# Shaping a minibinder against a Clostridioides transposase family protein

The target was a transposase family protein from Clostridioides, and the sequence used may represent a single domain of it. The binding site lay mostly on beta strands, where aromatic and other nonpolar side chains sat beside threonines and positively charged residues.

Target sequence: MYELNLPEFILIDTYIHMNSIIFYVKPKKKPSSCIYCGGILYKHASTKRCAKDINIGNKKVTITINATRFKCPECKSTFTQQFDSIDYRDKVTKRLINHIILEARKKPLEQIAFETGLSITTVKKIVNHQNPF

Starting minibinder, 72 residues: SDKEIMREIMKKYEKKLDNAFDVNPESGFFVLLDAFFDVSNVLDDYDDIDELMELLSDSQKRKLDKFFKKIQ

The two are predicted to dock like this:
């Protein structure tokens, strides 16, 4: 049984191949106001965001988010909705970050990169970013 | 440039994309995701798969659009 367990999202559908899974999701909530000025946001466009998540068994997991870009007419800027469970810099769930940090204590980083499907550069960034030095 | 990098990576996946979309749009999307993460590994701030979708053929775009409308 493949369950998402990410409360910010509603599961729309699941796609399963031999070595990978896609969870296709949408946000449960919309942003209410501009983070810079508090102004009213307008829906600008639909967009898709993708993040890697913790493997399920031998299968690599991708979260595909049917997200929205919003426009703030006061700031004249656009932005995509942010989610607490997603790290946008490395395109991973935050729970995958924590999992990688724990795995790095017992495995070479190259093995972690191979198992997760992330680049070795991304894995190194994750491990190094969580060290204060 | 960023667009040149995207085009080069998409060219590496061109045959896989053609074959996968001939099977069904779902399989095509799996291959597109592989390409997206390859681009993301080179371009630090790249998080918009929609730009890669614009590089697909018109036939592949129509198949993918139909697929996403079905699951909406």
């Amino acid at each position: 049984m493949y369950e998402l367990n990410l409360p910010e999202f509603i599961l729309i559908d699941t796609y399963i191949h031999m070595n990978s899974i896609i969870f296709y999701v949408k946000p449960k909530k919309k942003p209410s106001s501009c983070i810079y000025c508090g102004g009213i946001l307008y829906k600008h466009a639909s967009t898709k965001r993708c993040a890697k998540d913790i493997n399920i068994g031998n299968k690599k997991v991708t979260i595909t988010i049917n997200a929205t870009r919003f426009k703030c007419p006061e700031c004249k800027s656009t932005f995509t909705q942010q989610f607490d469970s997603i790290d946008y810099r490395d395109k991973v769930t935050k729970r995958l970050i924590n999992h990688i940090i724990l795995e790095a204590r017992k495995k070479p980083l190259e093995q972690i990169a191979f198992e997760t499907g992330l680049s070795i550069t991304t894995v190194k960034k994750i491990v190094n970013h969580q060290n204060p030095f | 440039s960023d667009k040149e990098i995207m085009r080069e990576i998409m060219k590496k996946y061109e045959k896989k994309l053609d074959n996968a979309f001939d099977v069904n749009p779902e399989s095509g999307f799996f291959v597109l995701l592989d390409a997206f993460f390859d681009v993301s590994n080179v371009l630090d701030d790249y998080d918009d798969i929609d730009e890669l979708m614009e590089l697909l053929s018109d036939s592949q775009k129509r198949k993918l659009d139909k697929f996403f409308k079905k699951i909406q």

Nothing here rests on binding measurements; every structure and every effect was predicted.

In the starting model, the binder's helix 2 laid F29, F30, L33, F36 and F37 across a target surface that included Y15, I22, C50 and T62. The following loop and helix 3 met target T47, K48 and R49, while helix 4 and the tail reached target Y15 and Y24. Each variant was made from the best design so far and compared with it, and substitutions were carried forward only when they improved on it.

## The amino terminus and the contacts around target Y24

The substitution S1->D replaced a binder serine that had no stable contact with the target. Predicted binding was essentially unchanged, and serine stayed. The aspartate found no partner either, so the added charge was probably too far from the site to matter.

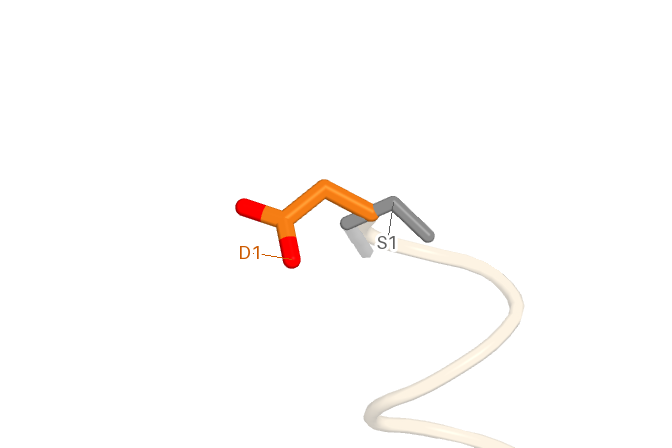
Binder S1->D, with the old side chain in gray and the new one in orange; target residues, blue in close-ups, are too distant to appear here. Throughout, dashed lines are the polar contacts of just the one model drawn; the description keeps to bonds found in a majority of the models.

In the binder's helix 4, F68->Y added a hydroxyl to a ring that rested against target Y24 and K48. This variant was predicted to weaken binding. The tyrosine kept only the K48 contact, and binder D50 lost its hydrogen bond to that lysine's backbone. New contacts from binder F29 and F67 to target Y24, and from binder F36 to target K91, did not make up the difference. The polar hydroxyl may have prevented the ring from seating as before.

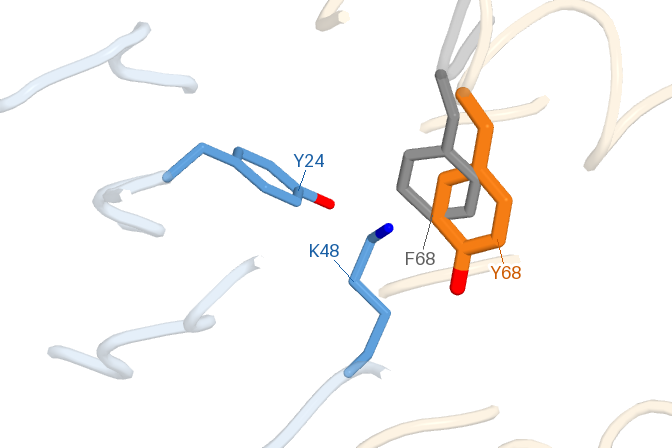
Binder F68->Y beside target Y24 and K48.

F68->M exchanged the same ring, with its contacts to target Y24 and K48, for a flexible chain. It was expected to reduce affinity. Methionine touched K48 but left Y24, which binder F29 and F67 now contacted. Nonpolar character alone seemed insufficient, suggesting that the flat shape of phenylalanine mattered.

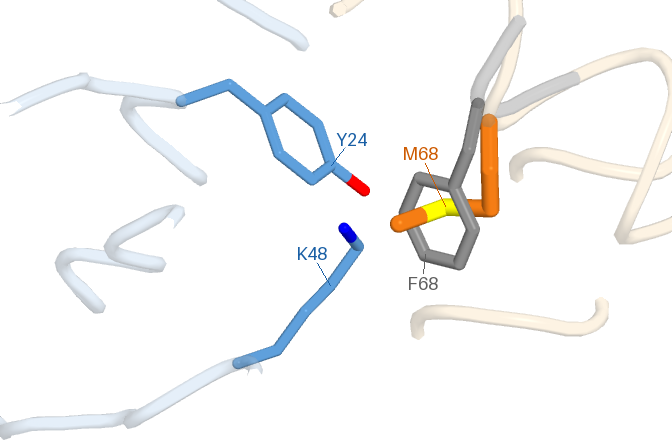
Binder F68->M with target Y24 and K48.

In the binder's tail, I71->V shortened a side chain that lay against target Y15 and Y24. Expected affinity stayed about level, so isoleucine was retained. Valine preserved those contacts and also reached target I12; a smaller branched side chain apparently did much the same job.

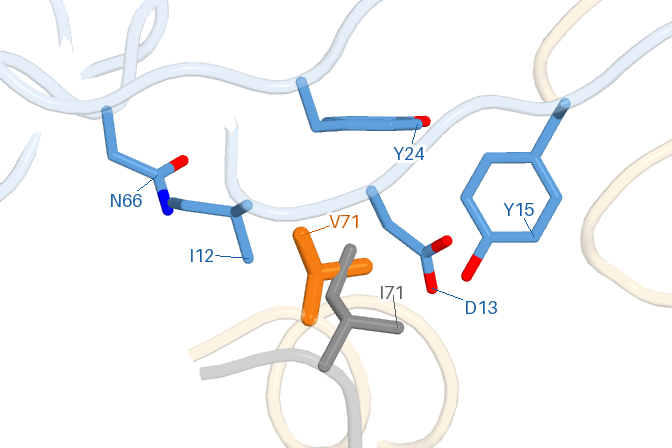
Binder I71->V among target I12, D13, Y15, Y24 and N66.

## Helix 2, the adjoining loop and helix 3

D45->G removed a binder loop side chain that only grazed target K91. The prediction showed no appreciable change in binding, and the substitution was not kept. Glycine remained at the fringe of K91. Despite their opposite charges, the aspartate and lysine had probably contributed little as a pair.

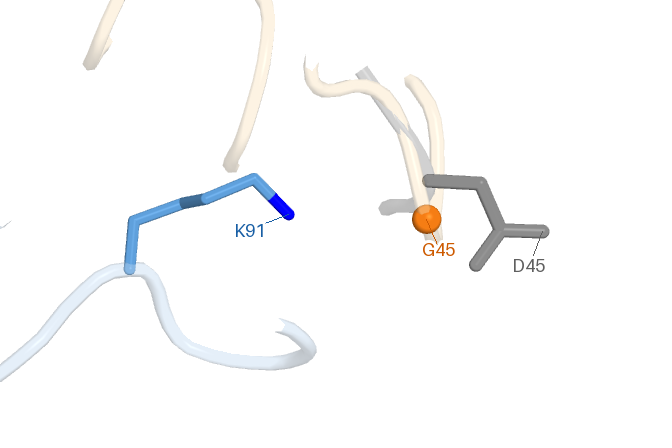
Binder D45->G near target K91.

On helix 2, F37->D put a short acid in place of a ring that covered target C50, A51, K52 and T62. The exchange was predicted to weaken binding. Aspartate formed a salt bridge with K52, but the ring's packing disappeared, and binder L33 lost touch with target C50. A charge pair must compete with water, and this one apparently could not repay the loss of nonpolar contact.

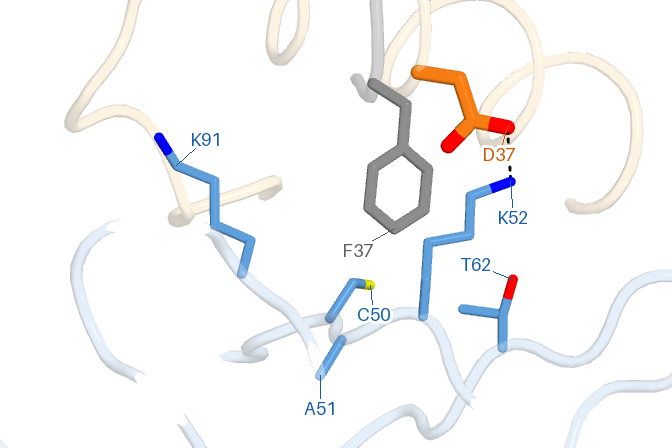
Binder F37->D with target C50, A51, K52, T62 and K91.

One helical turn away, L33->A trimmed a leucine that met target I22, C50 and T62. Predicted affinity hardly moved, and leucine remained in the design. Alanine made no lasting contact, while binder F36 gained one with target K91. That may have offered some compensation, or the leucine may have contributed less than its central location suggested.

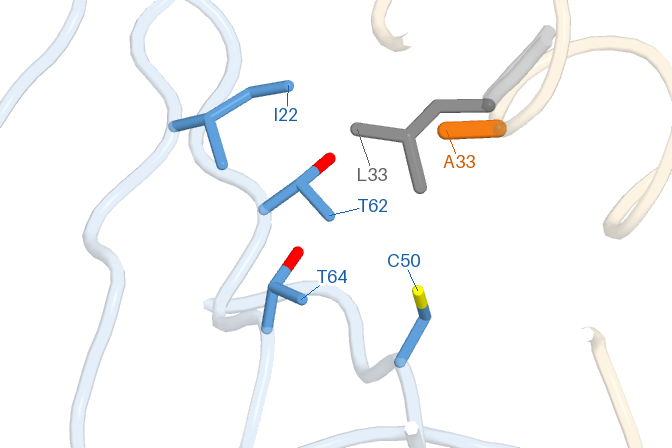
Binder L33->A facing target I22, C50, T62 and T64.

D50->R reversed the charge of a helix 3 residue that hydrogen-bonded to target T47 and the backbone of target K48. This was expected to reduce affinity. The model gave no reliable placement for the arginine, so its contacts were unknown. Plausibly, a long hydrogen-bond donor could not stand in for a compact acceptor beside an already positive stretch of the target.

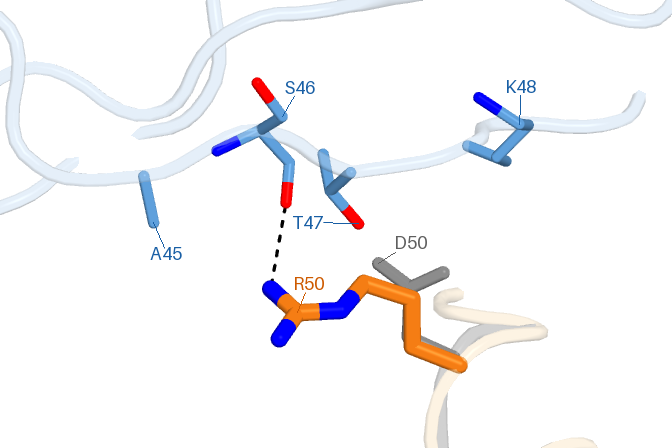
Binder D50->R alongside target A45, S46, T47 and K48.

Back on helix 2, F37->R introduced a long, positive side chain where the ring had contacted target C50, A51, K52 and T62. It was predicted to weaken binding severely. The resulting geometry was too uncertain to interpret, although losing the ring and bringing positive charge near K52 could both have contributed.

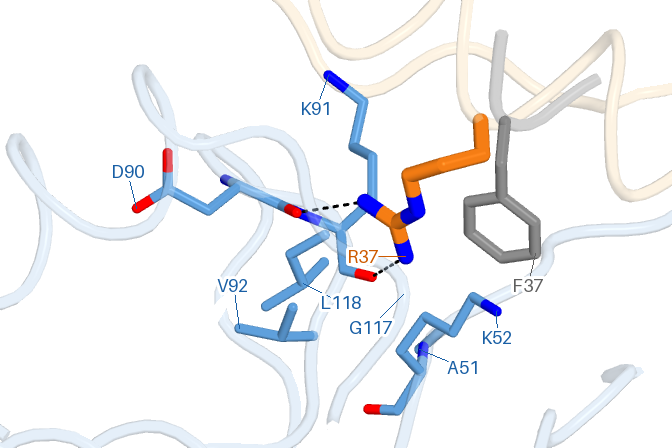
Binder F37->R with target residues including A51, K52, D90 and K91.

## The strands bearing target H17, Y24 and T64

F29->Y added a hydroxyl to a helix 2 ring that sat on target I22 and T64. The variant was expected to enhance affinity and became the best design so far, carrying Y29 forward. Tyrosine preserved the packing and added a hydrogen bond to T64. The likely advantage was that threonine offers both a methyl group for the ring and a hydroxyl for the new polar tip.

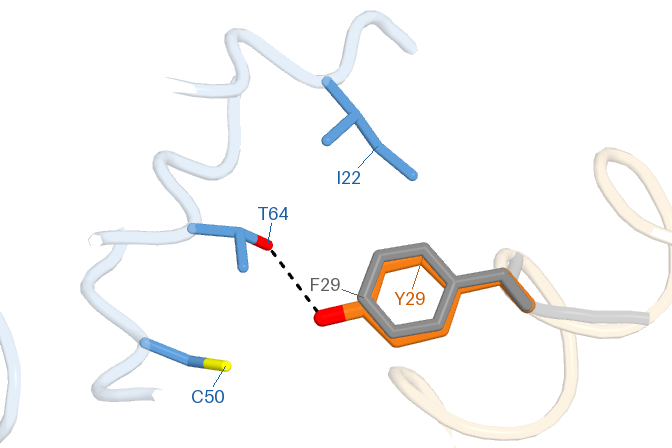
Binder F29->Y with target I22, C50 and T64.

Nearby, S27->A took the hydroxyl from a binder serine that made only glancing contact with target H17. Binding was predicted to weaken. Alanine had no persistent target contact. The serine may have supplied an intermittent polar interaction, though so faint a contact did not fully explain the result.

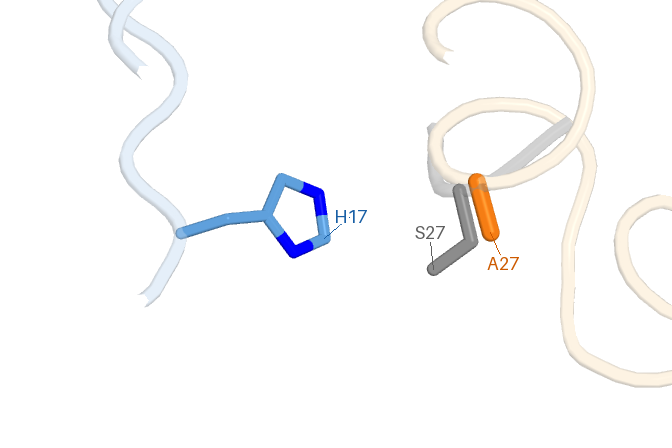
Binder S27->A near target H17.

F68->M was then made in the design containing Y29, again replacing the ring that lay against target Y24 and K48. Here it was expected to reduce affinity sharply. Methionine still touched both residues, but binder Y29 lost its packing against target T64. Touching the same neighbors evidently did not guarantee an equally good fit, and the change may have shifted how helix 2 sat.

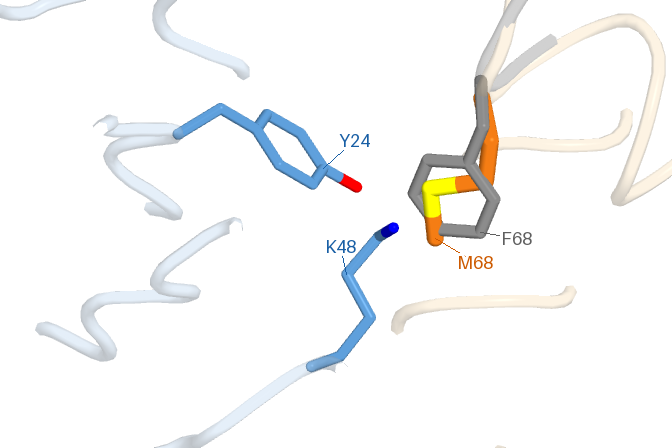
Binder F68->M in relation to target Y24 and K48.

Another variant combined Y29->A with I71->N. The binder's tyrosine had packed against target I22 and T64 and hydrogen-bonded to the latter, while its isoleucine had touched target Y15 and Y24. Together, the substitutions were predicted to weaken binding greatly. Alanine held no steady contact and asparagine merely brushed target I12, although binder D50 gained packing against target T47. Lost nonpolar contact was a likely cause, but the cost could not be divided between the substitutions.

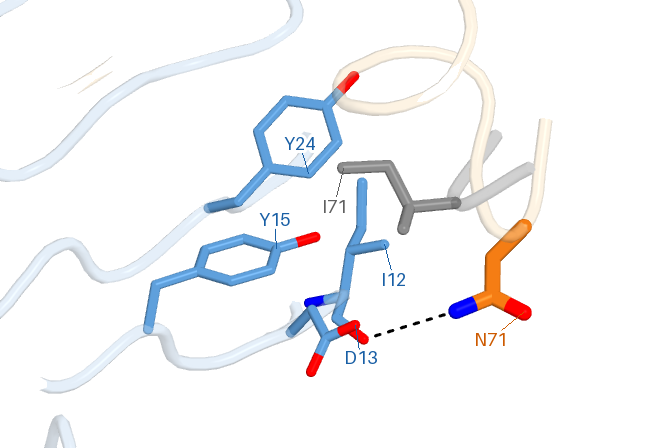
Binder I71->N with target I12, D13, Y15 and Y24.

## The surface around target C50 and K91

L33->M placed a longer, unbranched side chain where the binder's leucine met target I22, C50 and T62. It was expected to reduce affinity substantially. Methionine retained only the C50 contact. Because alanine had been tolerated here, albeit before Y29 was introduced, missing contacts alone were an unlikely explanation. The longer chain may instead have fitted awkwardly among its neighbors.

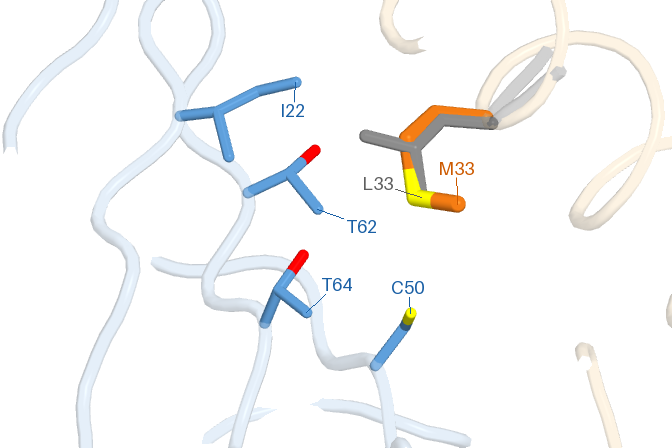
Binder L33->M facing target I22, C50, T62 and T64.

With F37->V, a small nonpolar side chain replaced the ring spanning target C50, A51, K52 and T62. The model predicted much weaker binding and could not settle on a dependable arrangement for the valine. Since acidic, basic and small nonpolar replacements had all lost ground, the position probably depended on the breadth of the aromatic ring.

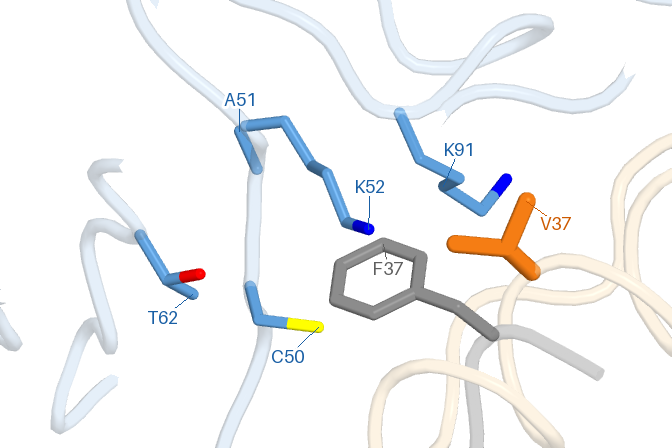
Binder F37->V with target C50, A51, K52, T62 and K91.

Y46->W enlarged a binder loop residue whose backbone hydrogen-bonded to target K91. The substitution was expected to reduce affinity. The backbone bond survived, so the contacts offered no explanation; perhaps the loop accommodated the bulkier ring poorly.

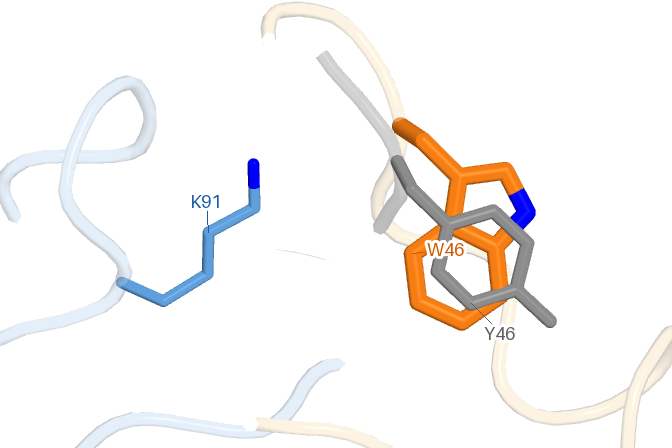
Binder Y46->W beside target K91.

## The flanks of the site, at target Y15 and K91

E26->Q was paired with F68->M. In the best design so far, binder E26 lay against target Y15 and hydrogen-bonded to target H17, while binder F68 contacted target Y24 and K48. The pair was predicted to weaken binding markedly. Glutamine kept Y15 but lost the bond to H17, methionine kept only K48, and the salt bridge from binder D44 to target K125 disappeared. F68->M alone had been very costly in this background, so the result said little about E26->Q.

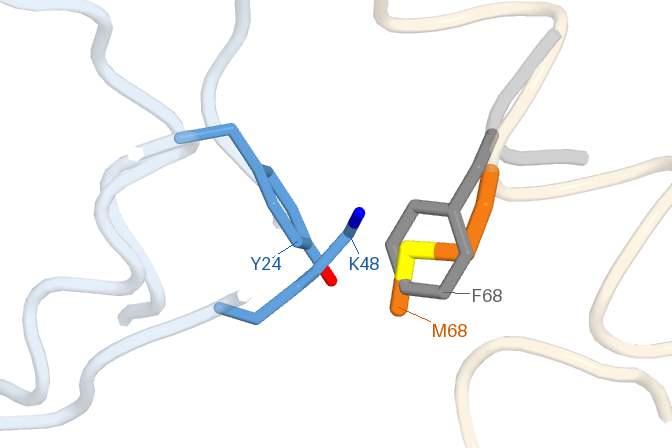
Binder F68->M next to target Y24 and K48.

F36->Y and Y46->V were also introduced together. The phenylalanine on helix 2 had touched target C50, and the loop tyrosine had bonded through its backbone to target K91. This variant was predicted to strengthen binding, and both substitutions passed into the best design so far. Binder Y36 contacted both C50 and K91, and V46 preserved the backbone bond. Binder D48, itself unchanged, now packed against and hydrogen-bonded to target T47 and formed a salt bridge with target R49. The loop may have settled more favorably against the strand, but neither substitution was tested alone, so neither could take the credit.

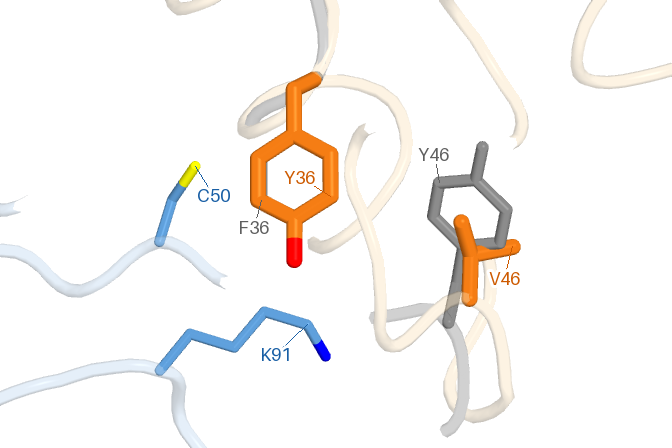
Binder F36->Y and Y46->V with target C50 and K91.

In helix 4, F67->M replaced a ring that leaned on target Y15. The change was expected to enhance affinity and was kept. Methionine maintained the Y15 contact, binder S27 gained a hydrogen bond to target H17, and binder F30 reached target I16, while binder I71 lost its contact with target Y24. The flexible side chain may have allowed helix 2 to sit more closely against the target.

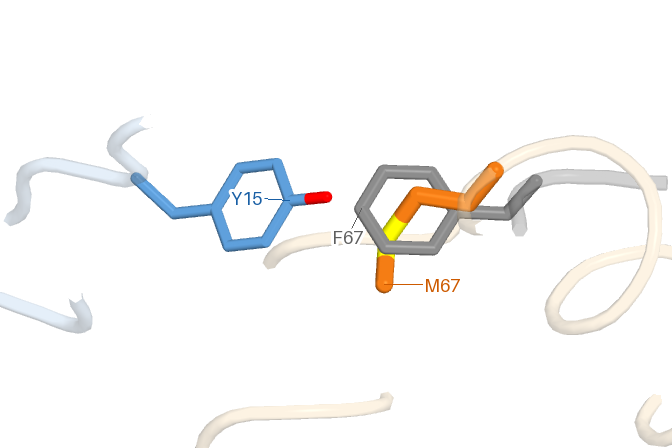
Binder F67->M against target Y15.

## The interface as a whole

The best design overall carried F29->Y, F36->Y, Y46->V and F67->M. It was predicted to bind far more strongly than the starting design, and its interface was modelled with confidence.

Final sequence: SDKEIMREIMKKYEKKLDNAFDVNPESGYFVLLDAYFDVSNVLDDVDDIDELMELLSDSQKRKLDKMFKKIQ

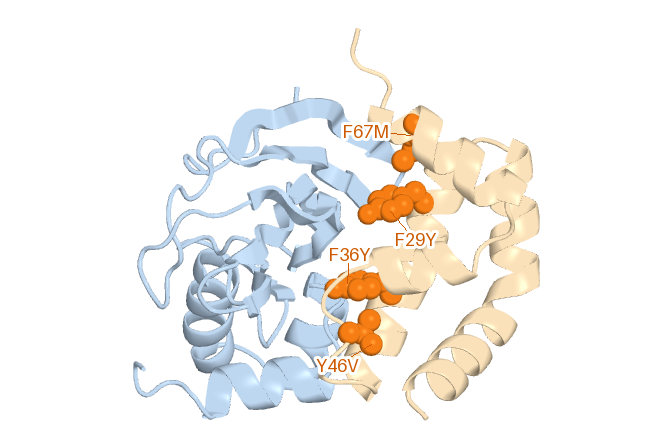
The whole final complex, with the target in pale blue, the binder in pale orange and the side chains that differ from the start as orange spheres.

The predictions favored a binder that laid an aromatic face of helix 2 across the target's strands. Phenylalanine was preferred at binder position 37, over target C50, A51, K52 and T62, and tyrosine at position 29, where its hydroxyl reached target T64. Binder F30 made broad contact around target Y15 and I22 but was never varied, while position 33 accepted leucine or, in the starting background, alanine. On helix 4, neighboring positions had different preferences: phenylalanine at 68, against target Y24 and K48, and methionine at 67, against target Y15.

Around this core, the favored design placed serine at binder position 27 beside target H17, and the acidic binder residues D47, D48 and D50 along target T47, K48 and R49. Binder Y36 and V46 were favored as a pair near target K91, whereas the changes tried at binder positions 1 and 45, and valine at 71, made little difference. The predictions argued against charged or small side chains at binder position 37, methionine at 33 or 68, tyrosine at 68, arginine at 50, tryptophan at 46, alanine at 27, and stripping the nonpolar contacts from 29 and 71 together.